Engineer: The target is amicyanin from Rhizobium grahamii: MLMRHRWSIMVFVLALSAAPAQAQTITVTIEKMMFTPAEVTAGPGDTVEWVNKDIFAHTATVDGSFEVIIPPGKSASIEFKGSRSVDYYCRFHPNMKGRIATPGGDG

The starting nanobody, numbered sequentially, is: QVKLQESGGGLVQPGGSLRLSCASSVPVSSLESMGWYRQAPGKQRELVAGITRGGQTRYADSVKGRFTISRDDAKNTVFLQMNSLTTEDTAVYYCNAVEKYGGRWSPYWGQGTQVTVSS

The predicted pose of the binder on its target:
Amino acid sequence: MLMRHRWSIMVFVLALSAAPAQAQTITVTIEKMMFTPAEVTAGPGDTVEWVNKDIFAHTATVDGSFEVIIPPGKSASIEFKGSRSVDYYCRFHPNMKGRIATPGGDG
Amino acid sequence: QVKLQESGGGLVQPGGSLRLSCASSVPVSSLESMGWYRQAPGKQRELVAGITRGGQTRYADSVKGRFTISRDDAKNTVFLQMNSLTTEDTAVYYCNAVEKYGGRWSPYWGQGTQVTVSS
């Protein structure tokens, strides 16, 4: 009596497991009264760090949301919540402006 | 509250000089920084010169070599010596200070003094 060889095709479902997003540190340099780069991209849980190479104190301020004070020659950071892109400014020098964009853009 | 009062503005011919003064209601040695900013009509306010509590200075490229910021702690005053003036220096000049007190960082601005460079 014939035994049939059945080749079981293992369909390897490549489950694209989304690896947990790795938190990254995004660095903004402060020099010559400017945020450089003027725009960075950060997602939820990323750290945004300002490195102040200027001789003046500066802030990264979003009214009603957050303020990071960065003394001369120091660094300071926040955890970015990532719900939407934000424009920030230095409260001591309001013409100093920067932006943290989200990967999905803003509405 | 820090109060800042500018003086020394006026009308001057191209190539002329002016000296601006900014008197502070608190010791200037207690302020983290002081500086001079200017705003020409239709333009944004821009840094001209700044001085830190430790005496380090910074200048805008457009004024470097022509302007000198200095501080007189005995007079509680910051000065801006402006030499070789051009019509492009015409602006309202504002004094600024940053104070750190009790863990709080606060900016202060004077009301401004007009500088007009015209032939």

Analyst: Every structure and binding outcome here is computed rather than measured.

Engineer: What happens with N96I+V98F, both in the binder's CDR3?

Analyst: Predicted affinity decreases sharply. In the starting design, V98 rests against the target's F92, which N96 only grazes. The candidate has no reliable pose, so its new contacts are unknown. Phenylalanine may be too bulky at 98, but either edit could be responsible.

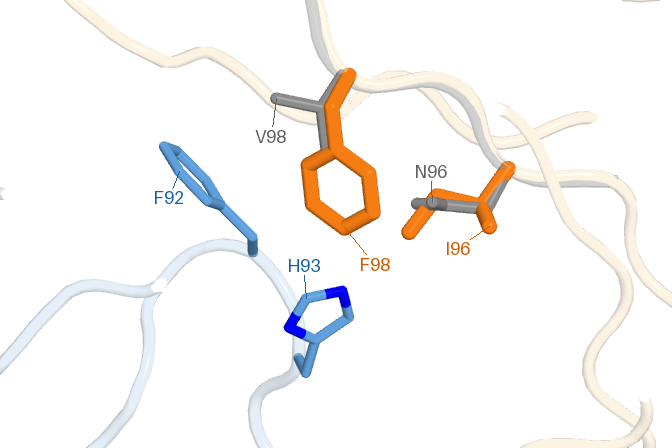
N96I+V98F laid onto the starting pose near target F92 and H93, with old side chains gray, new ones orange and target residues blue. Only one of the repeated predictions is pictured each time, with dashes for its possible hydrogen bonds; some don't hold up in repeat predictions, and the text doesn't count them.

Engineer: And V98Y+P107D?

Analyst: It scores far below the starting design, still the running best. Both original CDR3 residues lie against target F92, and after the edits the model cannot place the binder with confidence. A large ring and a negative charge arrive together beside a hydrophobic side chain, so their effects cannot be separated.

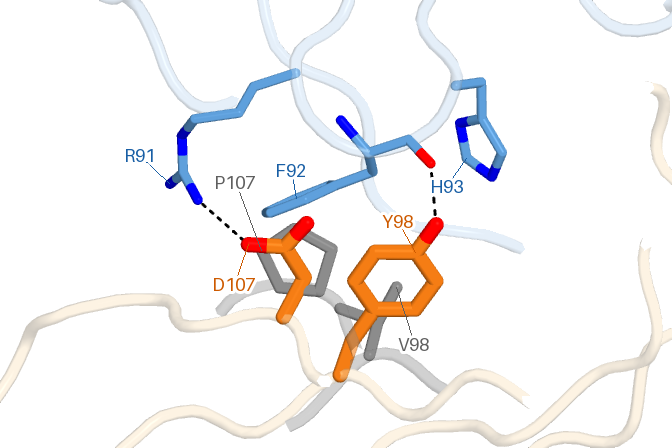
V98Y+P107D with target R91, F92 and H93.

Engineer: What does R58Q do in CDR2?

Analyst: Predicted binding is essentially unchanged. The binder's R58 forms a salt bridge with target D54 and lies along I55 and F56. Glutamine gives up the bridge but keeps the packing, which suggests the charge pair adds little. The running best keeps R58.

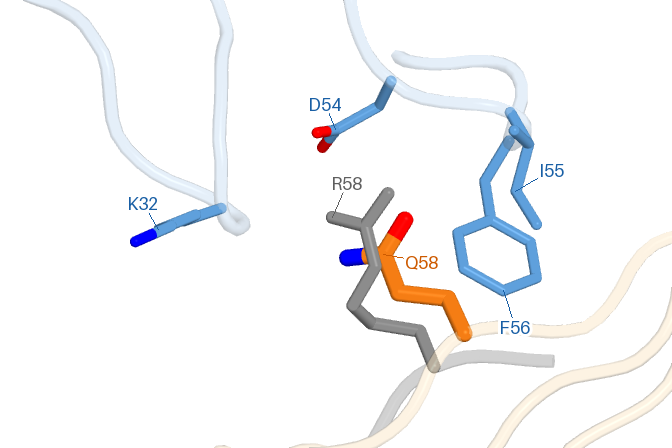
R58Q with target K32, D54, I55 and F56.

Engineer: How does V98F+S106R fare?

Analyst: It comes out far behind in the prediction. Binder S106 sits at the fringe of target R91 and F92, and V98 presses on F92. No dependable pose emerges for the candidate. An arginine near R91 might be repelled, but V98F has now appeared in two large losses and could suffice alone.

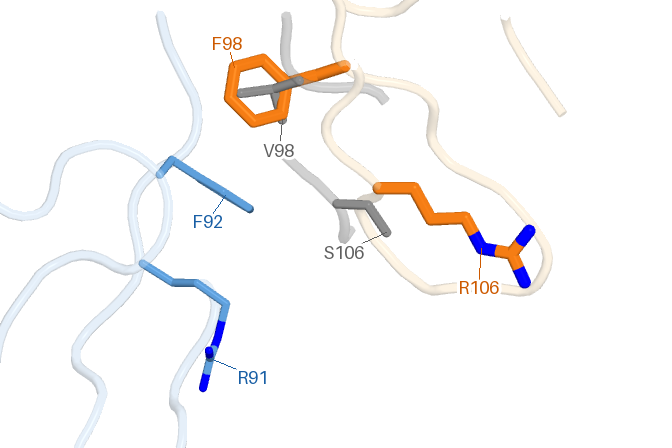
V98F+S106R with target R91 and F92.

Engineer: What about G50Q+W105S?

Analyst: Predicted binding is greatly reduced. In CDR3, W105 spreads across target A57, I69, P71 and F92 and makes a backbone hydrogen bond to R91. In CDR2, G50 just brushes F56. The candidate's placement is uncertain. Serine cannot cover what tryptophan does, a plausible cause, though glutamine might also crowd F56.

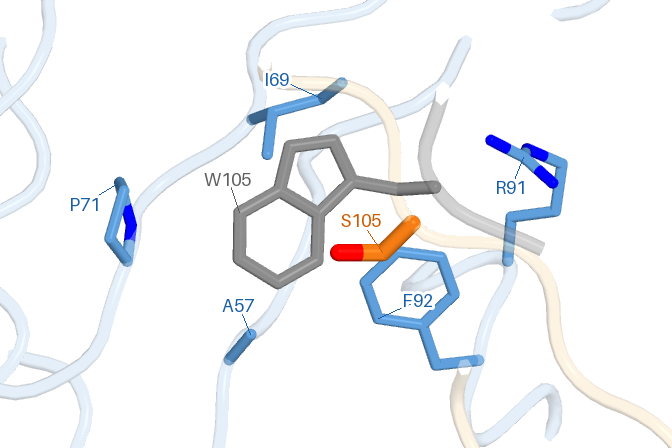
W105S laid onto the running best's pose, with target A57, I69, P71, R91 and F92.

Engineer: Where does T52D+P107L land?

Analyst: Below the running best. The binder's T52, in CDR2, touches target I55 and F56, whereas aspartate reaches only I55. Leucine at 107 meets F92 as proline did. Losing the F56 contact and putting a charge against a nonpolar patch may explain the drop, although leucine could contribute.

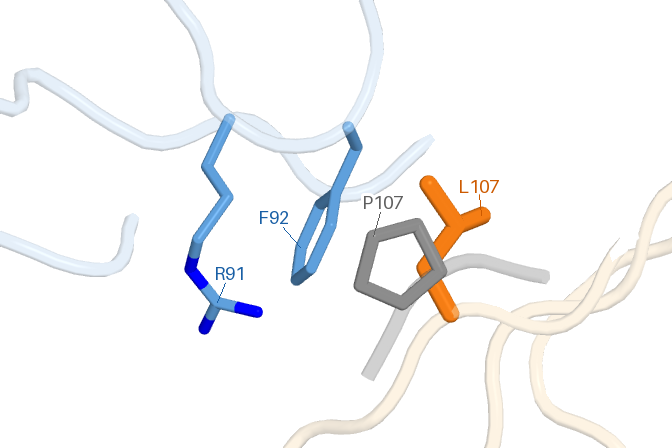
P107L with target R91 and F92.

Engineer: What does V98Y do on its own?

Analyst: Predicted affinity decreases steeply. Valine's fit against target F92 gives way to a complex with no trustworthy pose. This edit alone is therefore enough for a large loss. I infer that the space beside F92 suits a compact side chain, which also fits the V98F candidates.

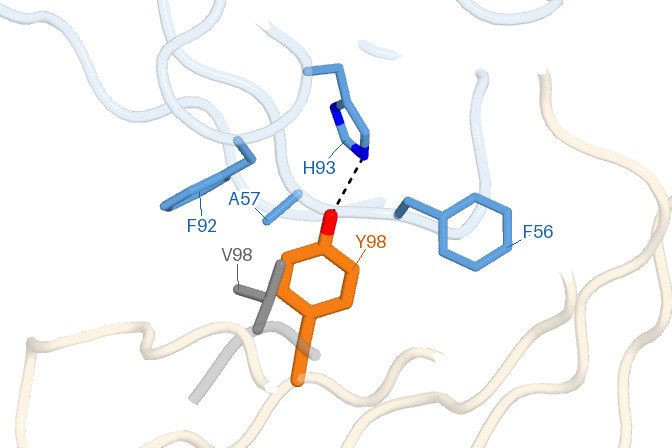
V98Y with target F56, A57, F92 and H93.

Engineer: How about G50A+T52G?

Analyst: The pair comes out behind in the prediction. Alanine's methyl group at 50 now packs against target F56, but glycine at 52 has no lasting contact with the target, where threonine met I55 and F56. The added methyl apparently cannot make up for the missing side chain, though neither edit is isolated.

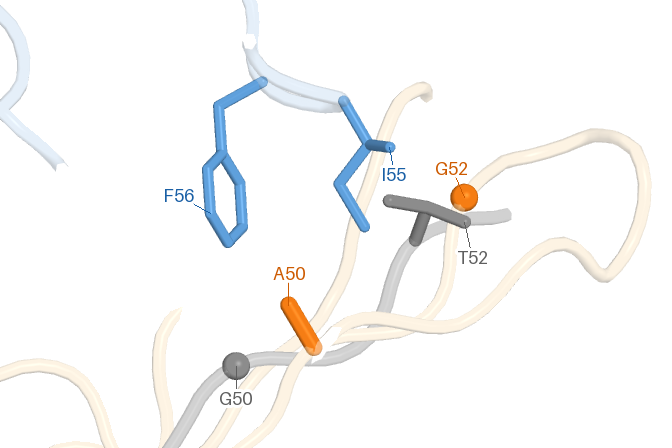
G50A+T52G with target I55 and F56.

Engineer: What comes of N96Y+S106G?

Analyst: Predicted affinity increases, and this becomes the running best. Where the binder's N96 only skimmed target F92, Y96 packs against H93. G106, like serine, hardly touches R91 and F92. The binder's framework residues Y37 and W109 gain contact with target P94, while W105 loses P71. An aromatic ring against histidine is the likelier source of the gain, but glycine may help by changing the loop's flexibility. Both edits carry forward.

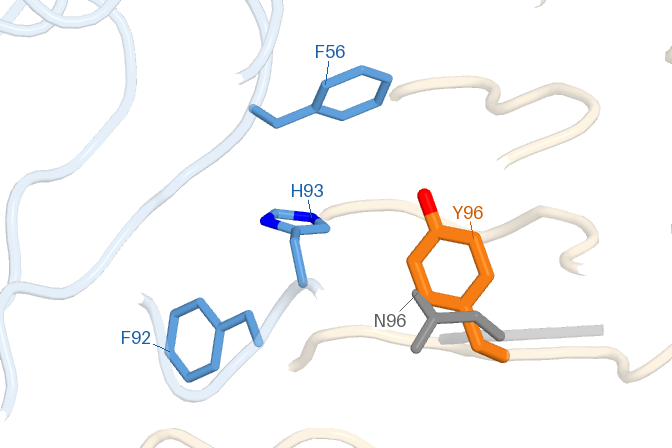
N96Y with target F56, F92 and H93.

Engineer: On that background, what does I51V+T52S do?

Analyst: It scores about level with the running best and is not kept. Valine at 51 remains as marginal to target F56 as isoleucine was, and serine at 52 preserves the contacts with I55 and F56. Binder E32 also picks up target A57 and P72, with no net benefit. A small hydroxyl-bearing side chain seems sufficient at 52.

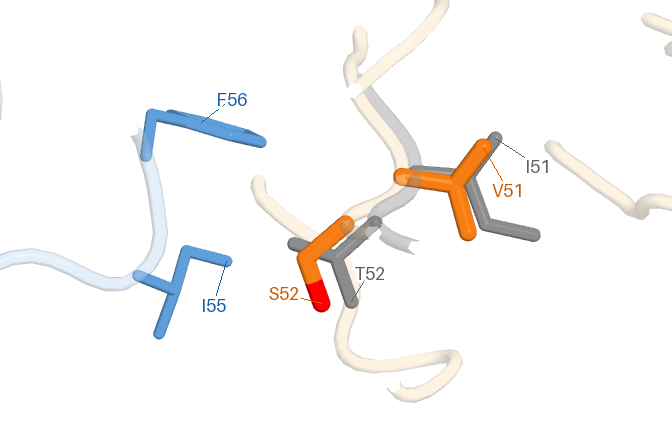
I51V+T52S with target I55 and F56.

Engineer: And Y96E?

Analyst: Predicted binding is strongly reduced. Tyrosine's packing against target H93 dwindles to glutamate's faint contact with F92 and H93, and binder Y37 loses target P94. This single edit shows that position 96 matters. Glutamate lacks the ring's flat surface, and its charge is probably costly to shield from water here.

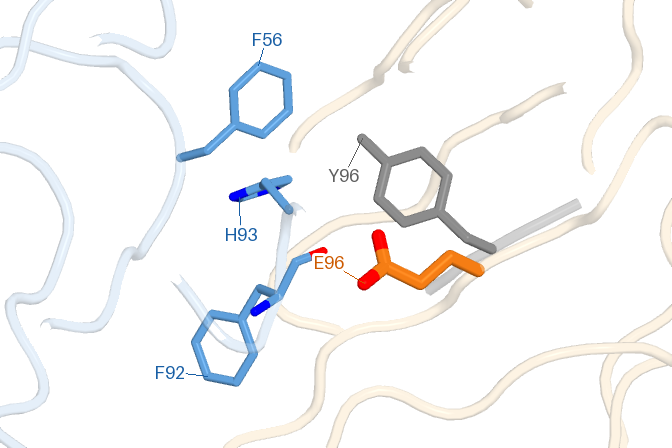
Y96E with target F56, F92 and H93.

Engineer: What is the result for S33M+R58Q?

Analyst: It falls far below the running best. In CDR1, S33 touches target F56, and methionine extends to A57 and H93 as well. Q58 again keeps I55 and F56 without the D54 salt bridge. Since R58Q was neutral in the starting design, suspicion falls on S33M. The extra contacts don't explain the loss, unless they reflect crowding.

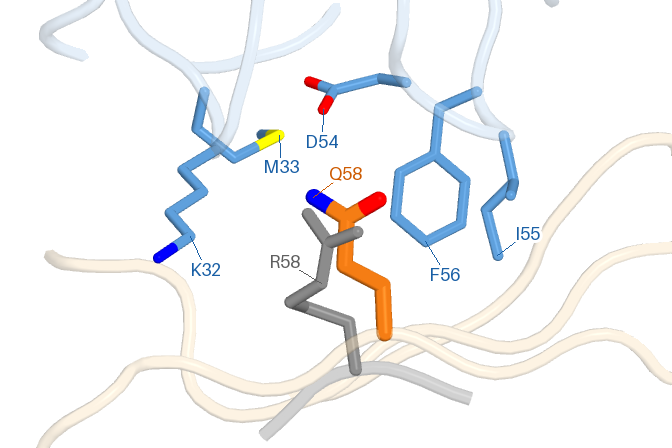
R58Q with target K32, M33, D54, I55 and F56.

Engineer: How does V98F+W105Y compare?

Analyst: Predicted affinity decreases by a wide margin. In the running best, both binder positions meet target F92, and W105 also covers A57 and I69 and hydrogen-bonds to R91 through the backbone. The candidate has no convincing pose. Every candidate with a ring at 98 has behaved this way, so we learn little about tyrosine at 105.

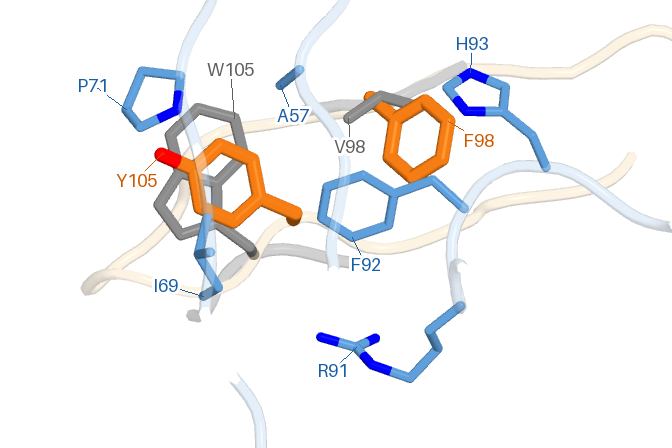
V98F+W105Y laid onto the running best's pose, with target A57, I69, P71, R91, F92 and H93.

Engineer: What about S33L+Y96I?

Analyst: This one comes out well behind in the prediction. The edits replace the serine on target F56 and the tyrosine on H93, and the binder's position becomes too uncertain to read contacts. Either extra bulk at 33 or losing the ring at 96 could hurt, and each would fit earlier results.

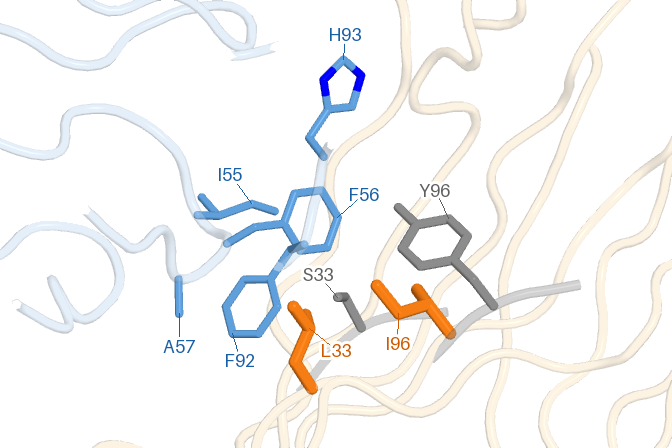
S33L+Y96I with target I55, F56, A57, F92 and H93.

Engineer: What happens with T52R+Q56M in CDR2?

Analyst: Predicted binding is reduced. Arginine at 52 still meets target I55 and F56, methionine at 56 meets I55 as glutamine did, and binder R58 gains target K32. The contacts offer no clear cause, though a charge at 52 may be unwelcome, as with aspartate.

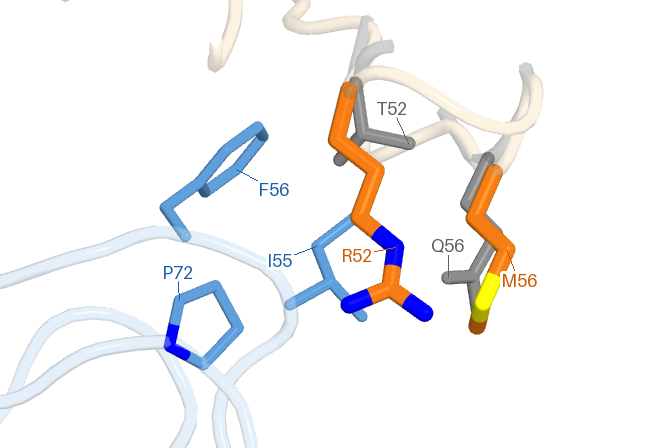
T52R+Q56M with target I55, F56 and P72.

Engineer: And P107S?

Analyst: It scores above the running best and takes its place. In that design the binder's proline lies against target R91 and F92, while serine touches only F92. The contacts don't account for the gain. Perhaps removing proline's backbone constraint lets CDR3 settle more comfortably.

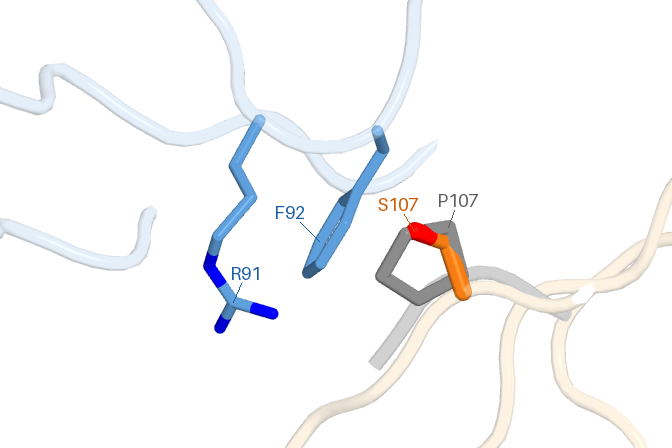
P107S with target R91 and F92.

Engineer: Which design is best overall?

Analyst: The one carrying N96Y+S106G+P107S. It comes out far ahead of the start in the prediction, with a confidently modelled interface.

Its sequence is: QVKLQESGGGLVQPGGSLRLSCASSVPVSSLESMGWYRQAPGKQRELVAGITRGGQTRYADSVKGRFTISRDDAKNTVFLQMNSLTTEDTAVYYCYAVEKYGGRWGSYWGQGTQVTVSS

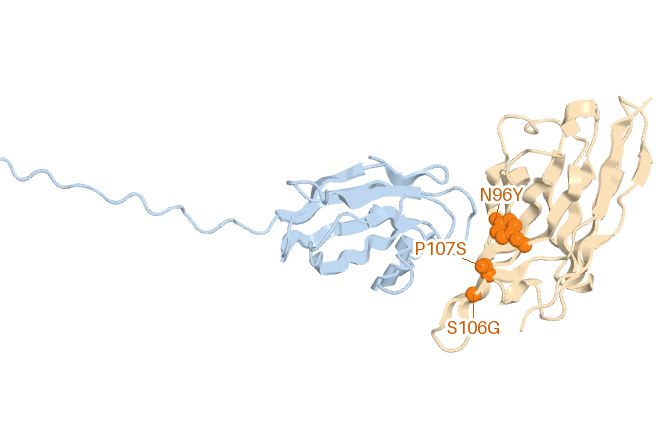
The whole final complex, with the target pale blue, the binder pale orange and the side chains that differ from the start as orange spheres.

Engineer: What does this target want from a binder?

Analyst: The predictions favor close packing on two target loop segments, I55 to A57 and R91 to N95. On the binder's CDR3, they favor tyrosine at 96 against target H93, compact valine at 98 against F92, and serine over proline at 107. Tryptophan at 105, spanning target A57, I69 and F92, looks worth keeping, as does glycine at 106, though neither position was changed alone.

Against target I55 and F56, they favor small, uncharged binder residues: serine at 33 and threonine or serine at 52. Binder position 58 accepts arginine or, in the starting design, glutamine, so packing there seems to matter more than the salt bridge. The binder's framework completes the modelled interface, with Y37 and W109 on target P94, Q44 and R45 at N95, and L47 on M33.

The predictions argue most clearly against an aromatic ring at binder position 98 and glutamate at 96. On the weaker evidence of paired edits, they also disfavor bulk at 33, a charge or glycine at 52, and shrinking W105.